# Mutating an antibody Fv against a bacterial HEPN domain-containing protein

The antibody covered a patch of helix and loop on a bacterial HEPN domain-containing protein, where a cluster of phenylalanines lay beside several acidic residues. All structures and binding effects described here were computed, not measured.

Target sequence: MKDEYREIAIEWLNKANSDLNFAKASFEEFDDFYSQMCILSHDAVEKYLKAYIVSCGVKPERIHDLVALLNECARLSTNPTDFKNQEEGCRKLNRYYTPLKYPSHYPIVTKEQAKEAIDTAVHISKFIKEQIGV

Starting Fv: VH: QVQLVQSGAEVKKPGSSVKVSCKASGGDFSIYAYSWVRQAPGQGLEYLGYIALAFGITNYNEKFKGRVTITADKSTSTAYMELSSLRSEDTAVYYCARSLLFPPLGVLLLGVWGQGTMVTVSS VL: DVVMTQSPLSLPVTLGQPASISCRSSQSLVLGEDDTFLNWFQQRPGQSPRRLIYKGSIRASGVPDRFSGSGSGTDFTLKISRVEAEDVGVYYCMQSLQQPLTFGQGTKLEIK

In silico complex, binder last:
Amino acid sequence: MKDEYREIAIEWLNKANSDLNFAKASFEEFDDFYSQMCILSHDAVEKYLKAYIVSCGVKPERIHDLVALLNECARLSTNPTDFKNQEEGCRKLNRYYTPLKYPSHYPIVTKEQAKEAIDTAVHISKFIKEQIGV
Amino acid sequence: QVQLVQSGAEVKKPGSSVKVSCKASGGDFSIYAYSWVRQAPGQGLEYLGYIALAFGITNYNEKFKGRVTITADKSTSTAYMELSSLRSEDTAVYYCARSLLFPPLGVLLLGVWGQGTMVTVSS
Amino acid sequence: DVVMTQSPLSLPVTLGQPASISCRSSQSLVLGEDDTFLNWFQQRPGQSPRRLIYKGSIRASGVPDRFSGSGSGTDFTLKISRVEAEDVGVYYCMQSLQQPLTFGQGTKLEIK
Repeated sequence: MKDEYREIAIEWLNKANSDLNFAKASFEEFDDFYSQMCILSHDAVEKYLKAYIVSCGVKPERIHDLVALLNECARLSTNPTDFKNQEEGCRKLNRYYTPLKYPSHYPIVTKEQAKEAIDTAVHISKFIKEQIGV
Repeated sequence: QVQLVQSGAEVKKPGSSVKVSCKASGGDFSIYAYSWVRQAPGQGLEYLGYIALAFGITNYNEKFKGRVTITADKSTSTAYMELSSLRSEDTAVYYCARSLLFPPLGVLLLGVWGQGTMVTVSS
Repeated sequence: DVVMTQSPLSLPVTLGQPASISCRSSQSLVLGEDDTFLNWFQQRPGQSPRRLIYKGSIRASGVPDRFSGSGSGTDFTLKISRVEAEDVGVYYCMQSLQQPLTFGQGTKLEIK
């Protein structure tokens, strides 16, 4: 049973890593696509938070609000203060969620905002991996 | 430093097959698409097809469909192109090139190229 | 297939002078307002191609600012503001809008 949830959590982590790697590689290669990098950073953190929830044996809600997901992680954790410390990063990234994939609906972002989003997602990635033990 | 390192030159007889390898170093192999482009001596560039493991996609230029097979091995970070039923016209340098192909973009931009593999087809 | 036509095919240039290469596609390479699917490559003698310009006008990393791309629709131009000896080679445009990817015939730039 715990091994089953660990396998599912690893699947979420792999998908999160893919989104983050796309964003990081794009930032190094291109002087464009900054809104897409921010969207990928949001989507990666969503998957990292859901991976933690699954690792605790809980089915994650089908939501995209990173602060709501972070609060669920804190509720399940023996380290809730450590999760609360991630709240500001999650709030910043929440601005980049979009259910619509058309360019006219993308947020207008700068290169500096894309860098900040990626760095925030990298930080949260490391934090979640430490909490899961991988 | 990202590099694509291809296998060495080949001399082949007409009717045989050749398989060229393209080993990627640096970065996550699975987020890229790997394309194959050839150049006959003194001629321009000609596209053969690509593979994108992240999407389970392989696509071939119709001109070469049925003779070209493009594969990849994630465990060795290596892409392959096999061309069968070789003819003298297939004498060319064969390049691999990679593109970052994330979902919203979906575009092959050929950002990094291998050193090329000369394939000579002669009787 | 999208046909890509370059002119001139041979371009002798005096060092330090500007150079201009034209590329025309058989159909529009622009989708929506700003998505341009035209790219430029440089192939120095004995070397692999190198990406110079993507999305019509954006320089790839490490490409000197003397290279610029412009154009829209079906007509595109690569400009070199001051040709240097290292610029000798063959230049290709490529469309990335639809499969199969197609290249122009190449423009051989040489110093006269």

Binder residues carry the prefix VH or VL and are numbered sequentially along each chain, not by an antibody scheme. Unprefixed residues belong to the target.

Initially, VH L100, VH F102, VH L105 and VH L109 of CDR-H3 together covered target F22, F30 and F33. VL R51 and VL K55 formed salt bridges with E29 and D32, respectively. Each round mutated the current lead, the best design up to that point.

## Round 1: VL Y54W

The VL Y54W variant was predicted to perform worse against the target than the starting design. The framework tyrosine had rested against F30 and hydrogen-bonded to the backbone of D31. The bulkier tryptophan could not be placed reliably, which left the cause uncertain, and the mutation was dropped.

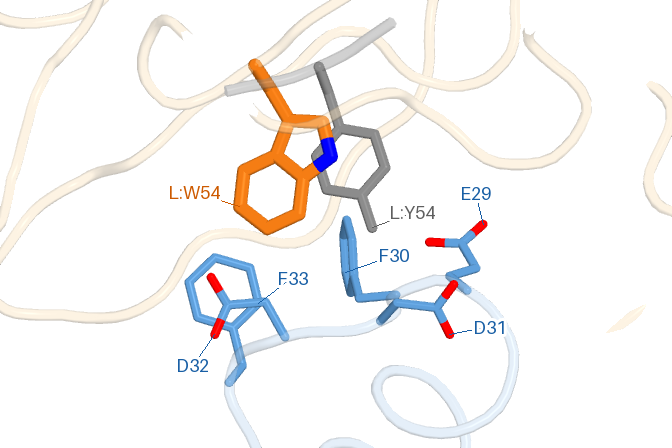
VL Y54W, with the old side chain in gray, the new one in orange and target residues E29 to F33 in blue. Only one of the repeated predictions is pictured each time, with dashes for its possible hydrogen bonds; the description keeps to bonds found in a majority of the models.

## Round 2: VH A54Y and VH L100F

The binder with VH A54Y and VH L100F was expected to bind far more avidly than the current lead. In CDR-H2, the alanine had made no lasting contact, whereas tyrosine reached S18, D19 and F22 and hydrogen-bonded to D19. In CDR-H3, phenylalanine kept the leucine's contacts with F22, A25, S26 and F30 and added E29. VL K55 also gained contact with F33.

The larger rings plausibly buried more of the target's helix, although neither mutation could be credited alone. Both were carried forward.

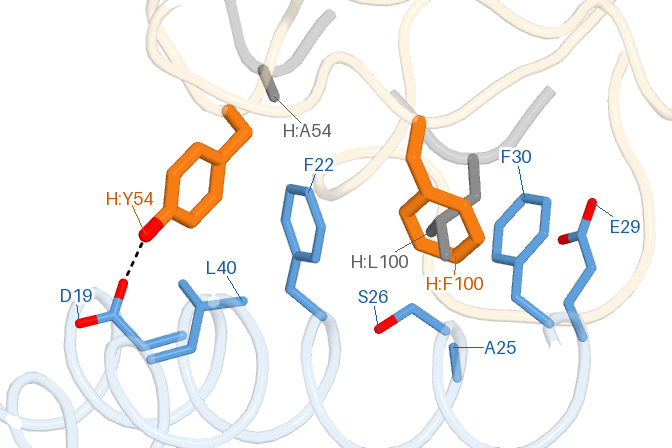
VH A54Y and VH L100F with target D19, F22, A25, S26, E29 and F30.

## Round 3: VL Y54F

With VL Y54F, the modelled interface bound worse than that of the current lead. Tyrosine had touched both F30 and F33 while bonding to the D31 backbone, but phenylalanine kept only F30. The two side chains differ by just a hydroxyl, so the hydrogen bond probably contributed directly and helped to position the ring. Tyrosine stayed.

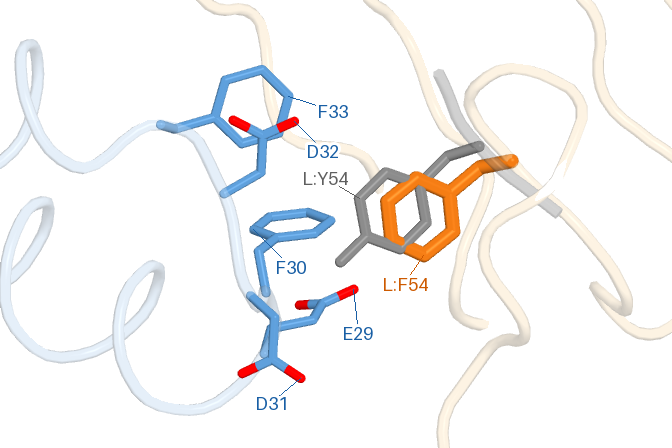
VL Y54F beside target E29 to F33.

## Round 4: VH F102Y and VH L105Y

Checked in silico, VH F102Y with VH L105Y looked like a downgrade. VH Y102 kept the phenylalanine's contacts with F22, F30, F33 and Q36, and exchanged packing against S26 for a hydrogen bond. VH Y105 only grazed target P103, where leucine had sat snugly.

Burying a hydroxyl among hydrophobic rings can cost more than its hydrogen bond returns, but either CDR-H3 mutation might have been responsible. Neither was kept.

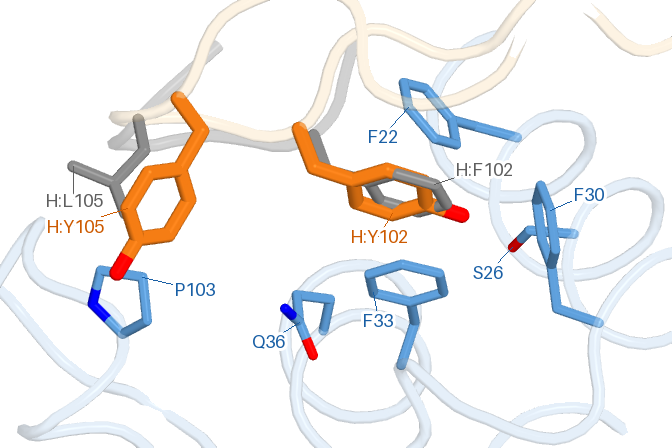
VH F102Y and VH L105Y with target F22, S26, F30, F33, Q36 and P103.

## Round 5: VH A52S

The VH A52S variant was predicted to outperform the current lead, and it took that place. Neither alanine nor serine at this CDR-H2 position touched the target consistently, so the contacts did not explain the gain. An indirect effect of the small polar side chain on loop shape was one possibility.

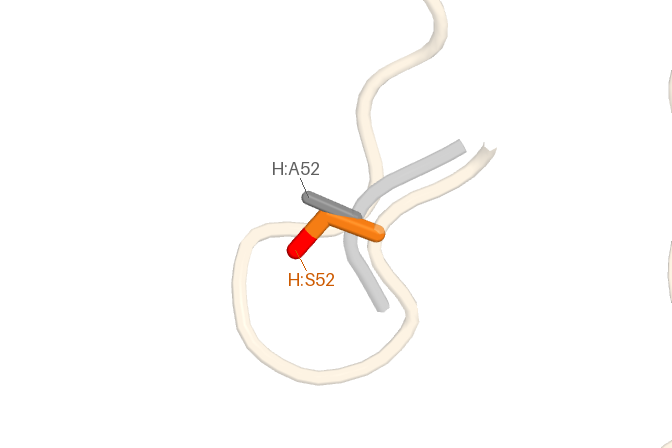
VH A52S, with no target residue near enough to be drawn.

## Round 6: VH R98K and VL Y54F

The binder carrying VH R98K and VL Y54F was expected to bind far less avidly than the current lead. At the base of CDR-H3, lysine formed a salt bridge with E29, which arginine had only brushed. VL F54 lay against F30, D32 and F33 but could not bond to the D31 backbone.

The missing hydroxyl was a likely contributor, given round 3, and the new salt bridge did not rescue the pair. Both mutations were discarded.

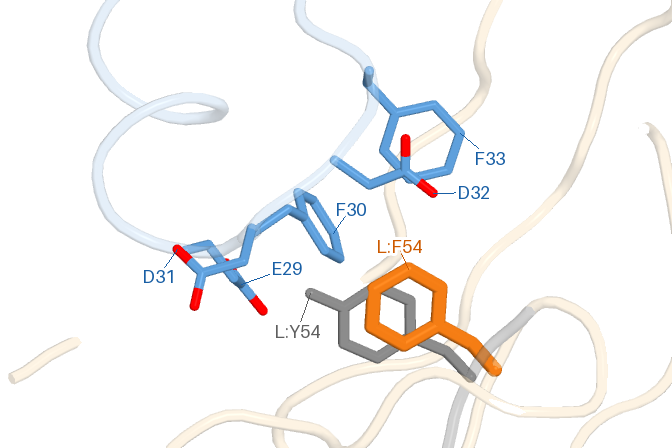
The VL Y54F mutation of this pair, with target E29 to F33.

## Round 7: VL K55P

For VL K55P, the computed interface bound about as well as before, and the lead was unchanged. The CDR-L2 lysine had leaned on D32 and F33 and paired with the charge of D32, whereas proline hardly reached that aspartate.

Elsewhere, VH P103 gained F22 and L40, VL I58 gained D31, and VH P104 lost target P103. These shifts may have offset the loss, or the salt bridge may have been worth little.

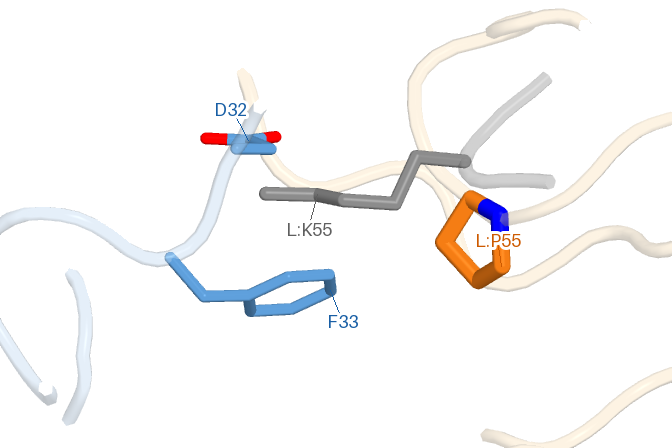
VL K55P next to target D32 and F33.

## Round 8: VL Y54I

In silico, VL Y54I looked like a step down from the current lead and was set aside. Isoleucine held on to F30 but gave up both F33 and the hydrogen bond to D31. A shorter, branched hydrophobic side chain apparently could not replace a residue that met both the rings and the backbone of this target loop.

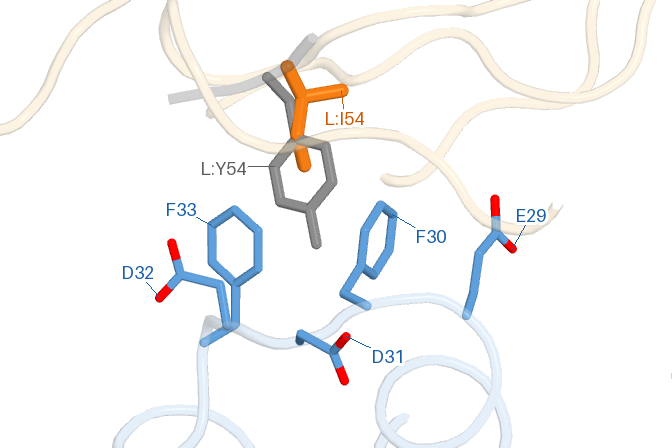
VL Y54I alongside target E29 to F33.

## Round 9: VH L101F and VL I58L

The variant with VH L101F and VL I58L was predicted to perform on par with the current lead. In CDR-H3, phenylalanine skimmed F22 just as leucine had. In CDR-L2, leucine took over the isoleucine's contact with D32. Neither the added ring nor the altered branching seemed to engage new surface, and neither was retained.

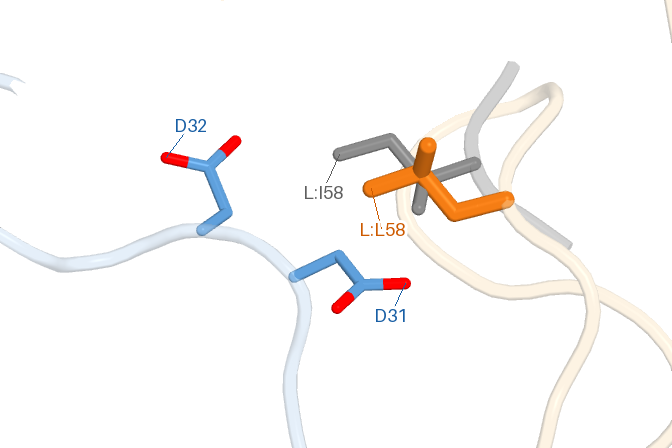
VL I58L near target D31 and D32.

## Round 10: VH Y54I

The binder with VH Y54I was expected to bind about as avidly as the current lead. Isoleucine preserved the CDR-H2 tyrosine's packing against S18 and F22 but lost its hydrogen bond to D19. That bond therefore appeared dispensable, perhaps because water can satisfy an aspartate equally well. The lead kept its tyrosine.

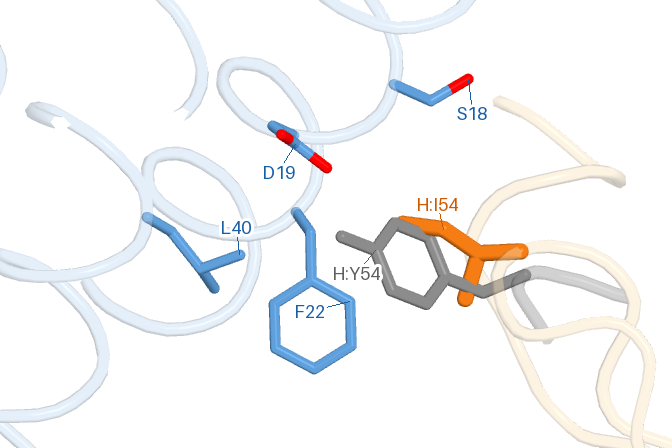
VH Y54I with target S18, D19, F22 and L40.

## Round 11: VH L105D

With VH L105D, the modelled interface bound much as before. Leucine had rested on target P103, while aspartate made only glancing contact there, and nearby VH P103 picked up F22. Tolerance of a charge suggested that the leucine's hydrophobic contact contributed little in this lead. The mutation was not adopted.

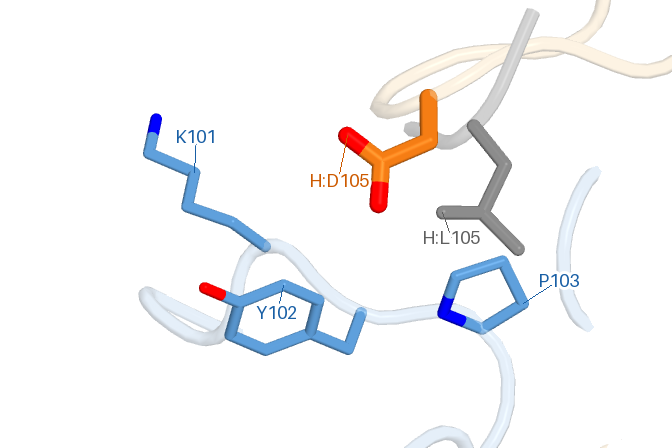
VH L105D near target K101, Y102 and P103.

## Round 12: VH I31L and VH L109Y

Evaluated computationally, VH I31L with VH L109Y looked like a downgrade. The CDR-H1 leucine added S18 to the existing contacts with N21 and F22, and the CDR-H3 tyrosine covered F30 and F33 as its predecessor had. VH L105 gained target Y102, but VH D28 lost its hydrogen bond to N21.

That loss, or a polar hydroxyl near the phenylalanines, might have outweighed the extra packing. The two effects could not be separated, and both mutations were dropped.

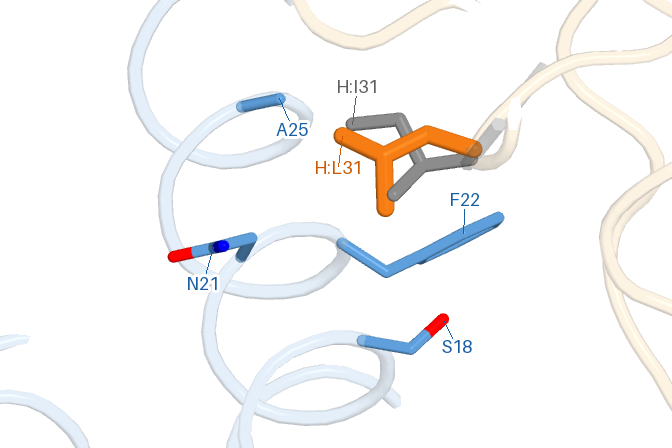
VH I31L with target S18, N21, F22 and A25.

## Round 13: VH R98K

On its own, VH R98K performed about level with the current lead in the prediction, so arginine stayed. Lysine again turned a marginal contact with E29 into a salt bridge, without evident benefit. This pointed to VL Y54F as the main liability in round 6, although it did not explain why that pair fell so far.

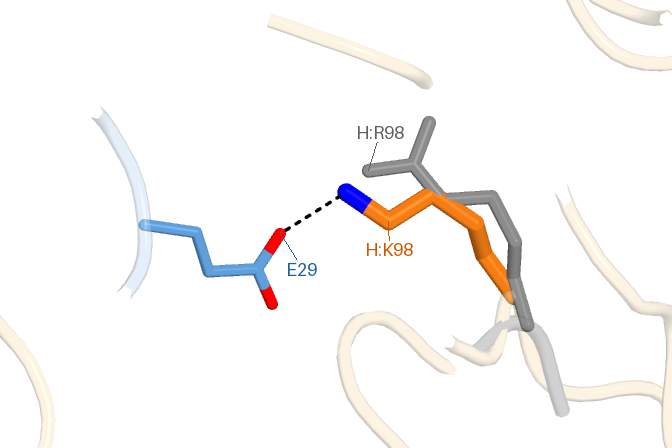
VH R98K beside target E29.

## Round 14: VL Y54W

Tried again on the updated lead, VL Y54W gave a binder expected to bind far less avidly. This time tryptophan settled against F30, D32 and F33, without the tyrosine's bond to D31. VH L109 and VL K55 both lost F33, and VL I58 lost D32. The larger ring probably disturbed its neighbours as well as forfeiting the hydrogen bond, and it was rejected.

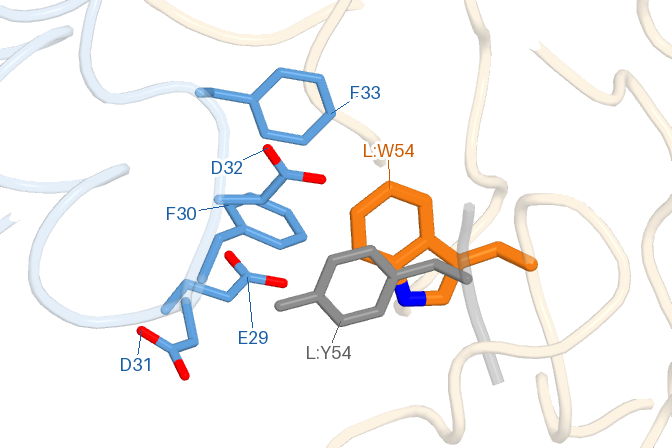
VL Y54W with target E29 to F33.

## Round 15: VH P104D

For VH P104D, the computed interface bound better, and the variant became the current lead. The CDR-H3 proline had pressed against target K101, Y102, P103 and Y106, whereas aspartate only lightly touched target I39, K101 and Y106. Meanwhile, VH P103 gained F22 and VH L105 gained F33.

Removing a rigid proline may have let the loop settle toward the phenylalanine cluster. Attraction to K101 might also have helped, though no salt bridge appeared.

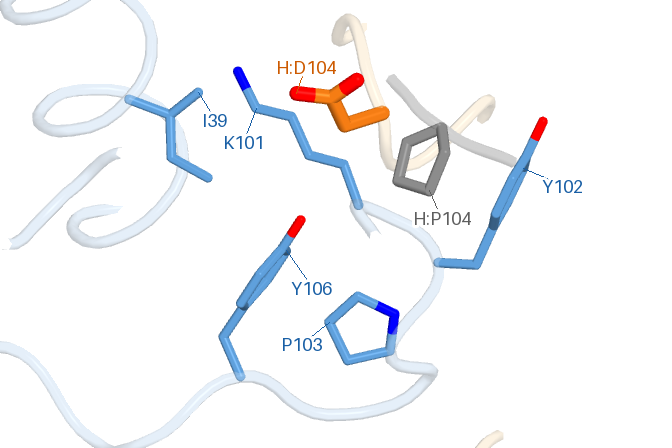
VH P104D with target I39, K101, Y102, P103 and Y106.

## Round 16: VL E33P

Checked in silico, VL E33P looked like a wash and was not kept. Neither glutamate nor proline at this CDR-L1 position made sustained contact with the target, which probably explained why removing a charge and stiffening the backbone mattered so little.

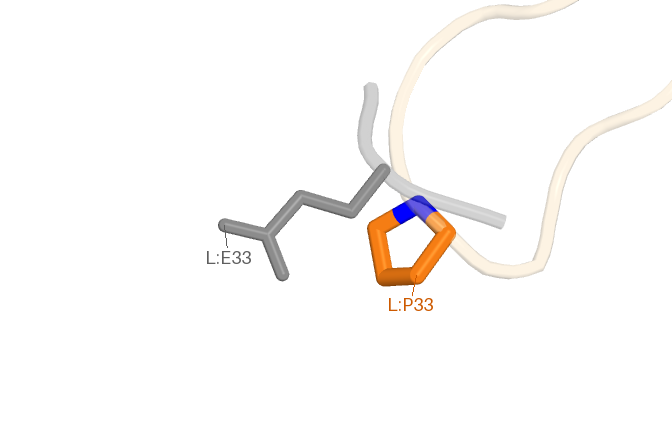
VL E33P, with no target residue close enough to be shown.

## The final lead

The best design emerged in round 15 and carried VH A52S, VH A54Y, VH L100F and VH P104D. It was predicted to bind far better than the starting Fv, and its interface was modelled with confidence.

Final Fv: VH: QVQLVQSGAEVKKPGSSVKVSCKASGGDFSIYAYSWVRQAPGQGLEYLGYISLYFGITNYNEKFKGRVTITADKSTSTAYMELSSLRSEDTAVYYCARSFLFPDLGVLLLGVWGQGTMVTVSS VL: DVVMTQSPLSLPVTLGQPASISCRSSQSLVLGEDDTFLNWFQQRPGQSPRRLIYKGSIRASGVPDRFSGSGSGTDFTLKISRVEAEDVGVYYCMQSLQQPLTFGQGTKLEIK

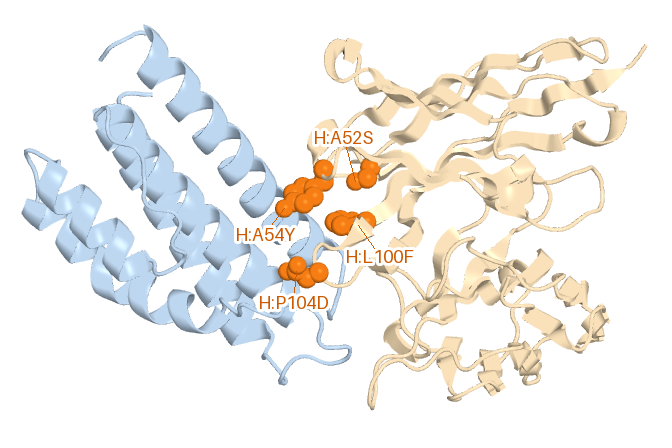
The final complex, with the target in pale blue, the binder in pale orange and the side chains changed from the start as orange spheres.

## What this target wanted from a binder

The predictions favored hydrophobic coverage of F22, F30 and F33, supplied chiefly by VH F100, VH F102 and VH L109, with support from VH I31. At VH position 54, either tyrosine or isoleucine served to cover S18 and F22. Serine at VH position 52 and aspartate at VH position 104 were also favored, probably for indirect reasons.

The clearest preference was for tyrosine at VL position 54, which combined packing against F30 and F33 with a hydrogen bond to the D31 backbone. Around this core, VH D28 bonded to N21, VH R98 and VL R51 paired with E29, and VL K55 paired with D32, although gaining or losing a salt bridge did not necessarily change predicted binding.

The predictions argued against replacing VL Y54 with phenylalanine, isoleucine or tryptophan. They also discouraged adding tyrosines to the hydrophobic face of CDR-H3, though less firmly, because those mutations were only tested in pairs.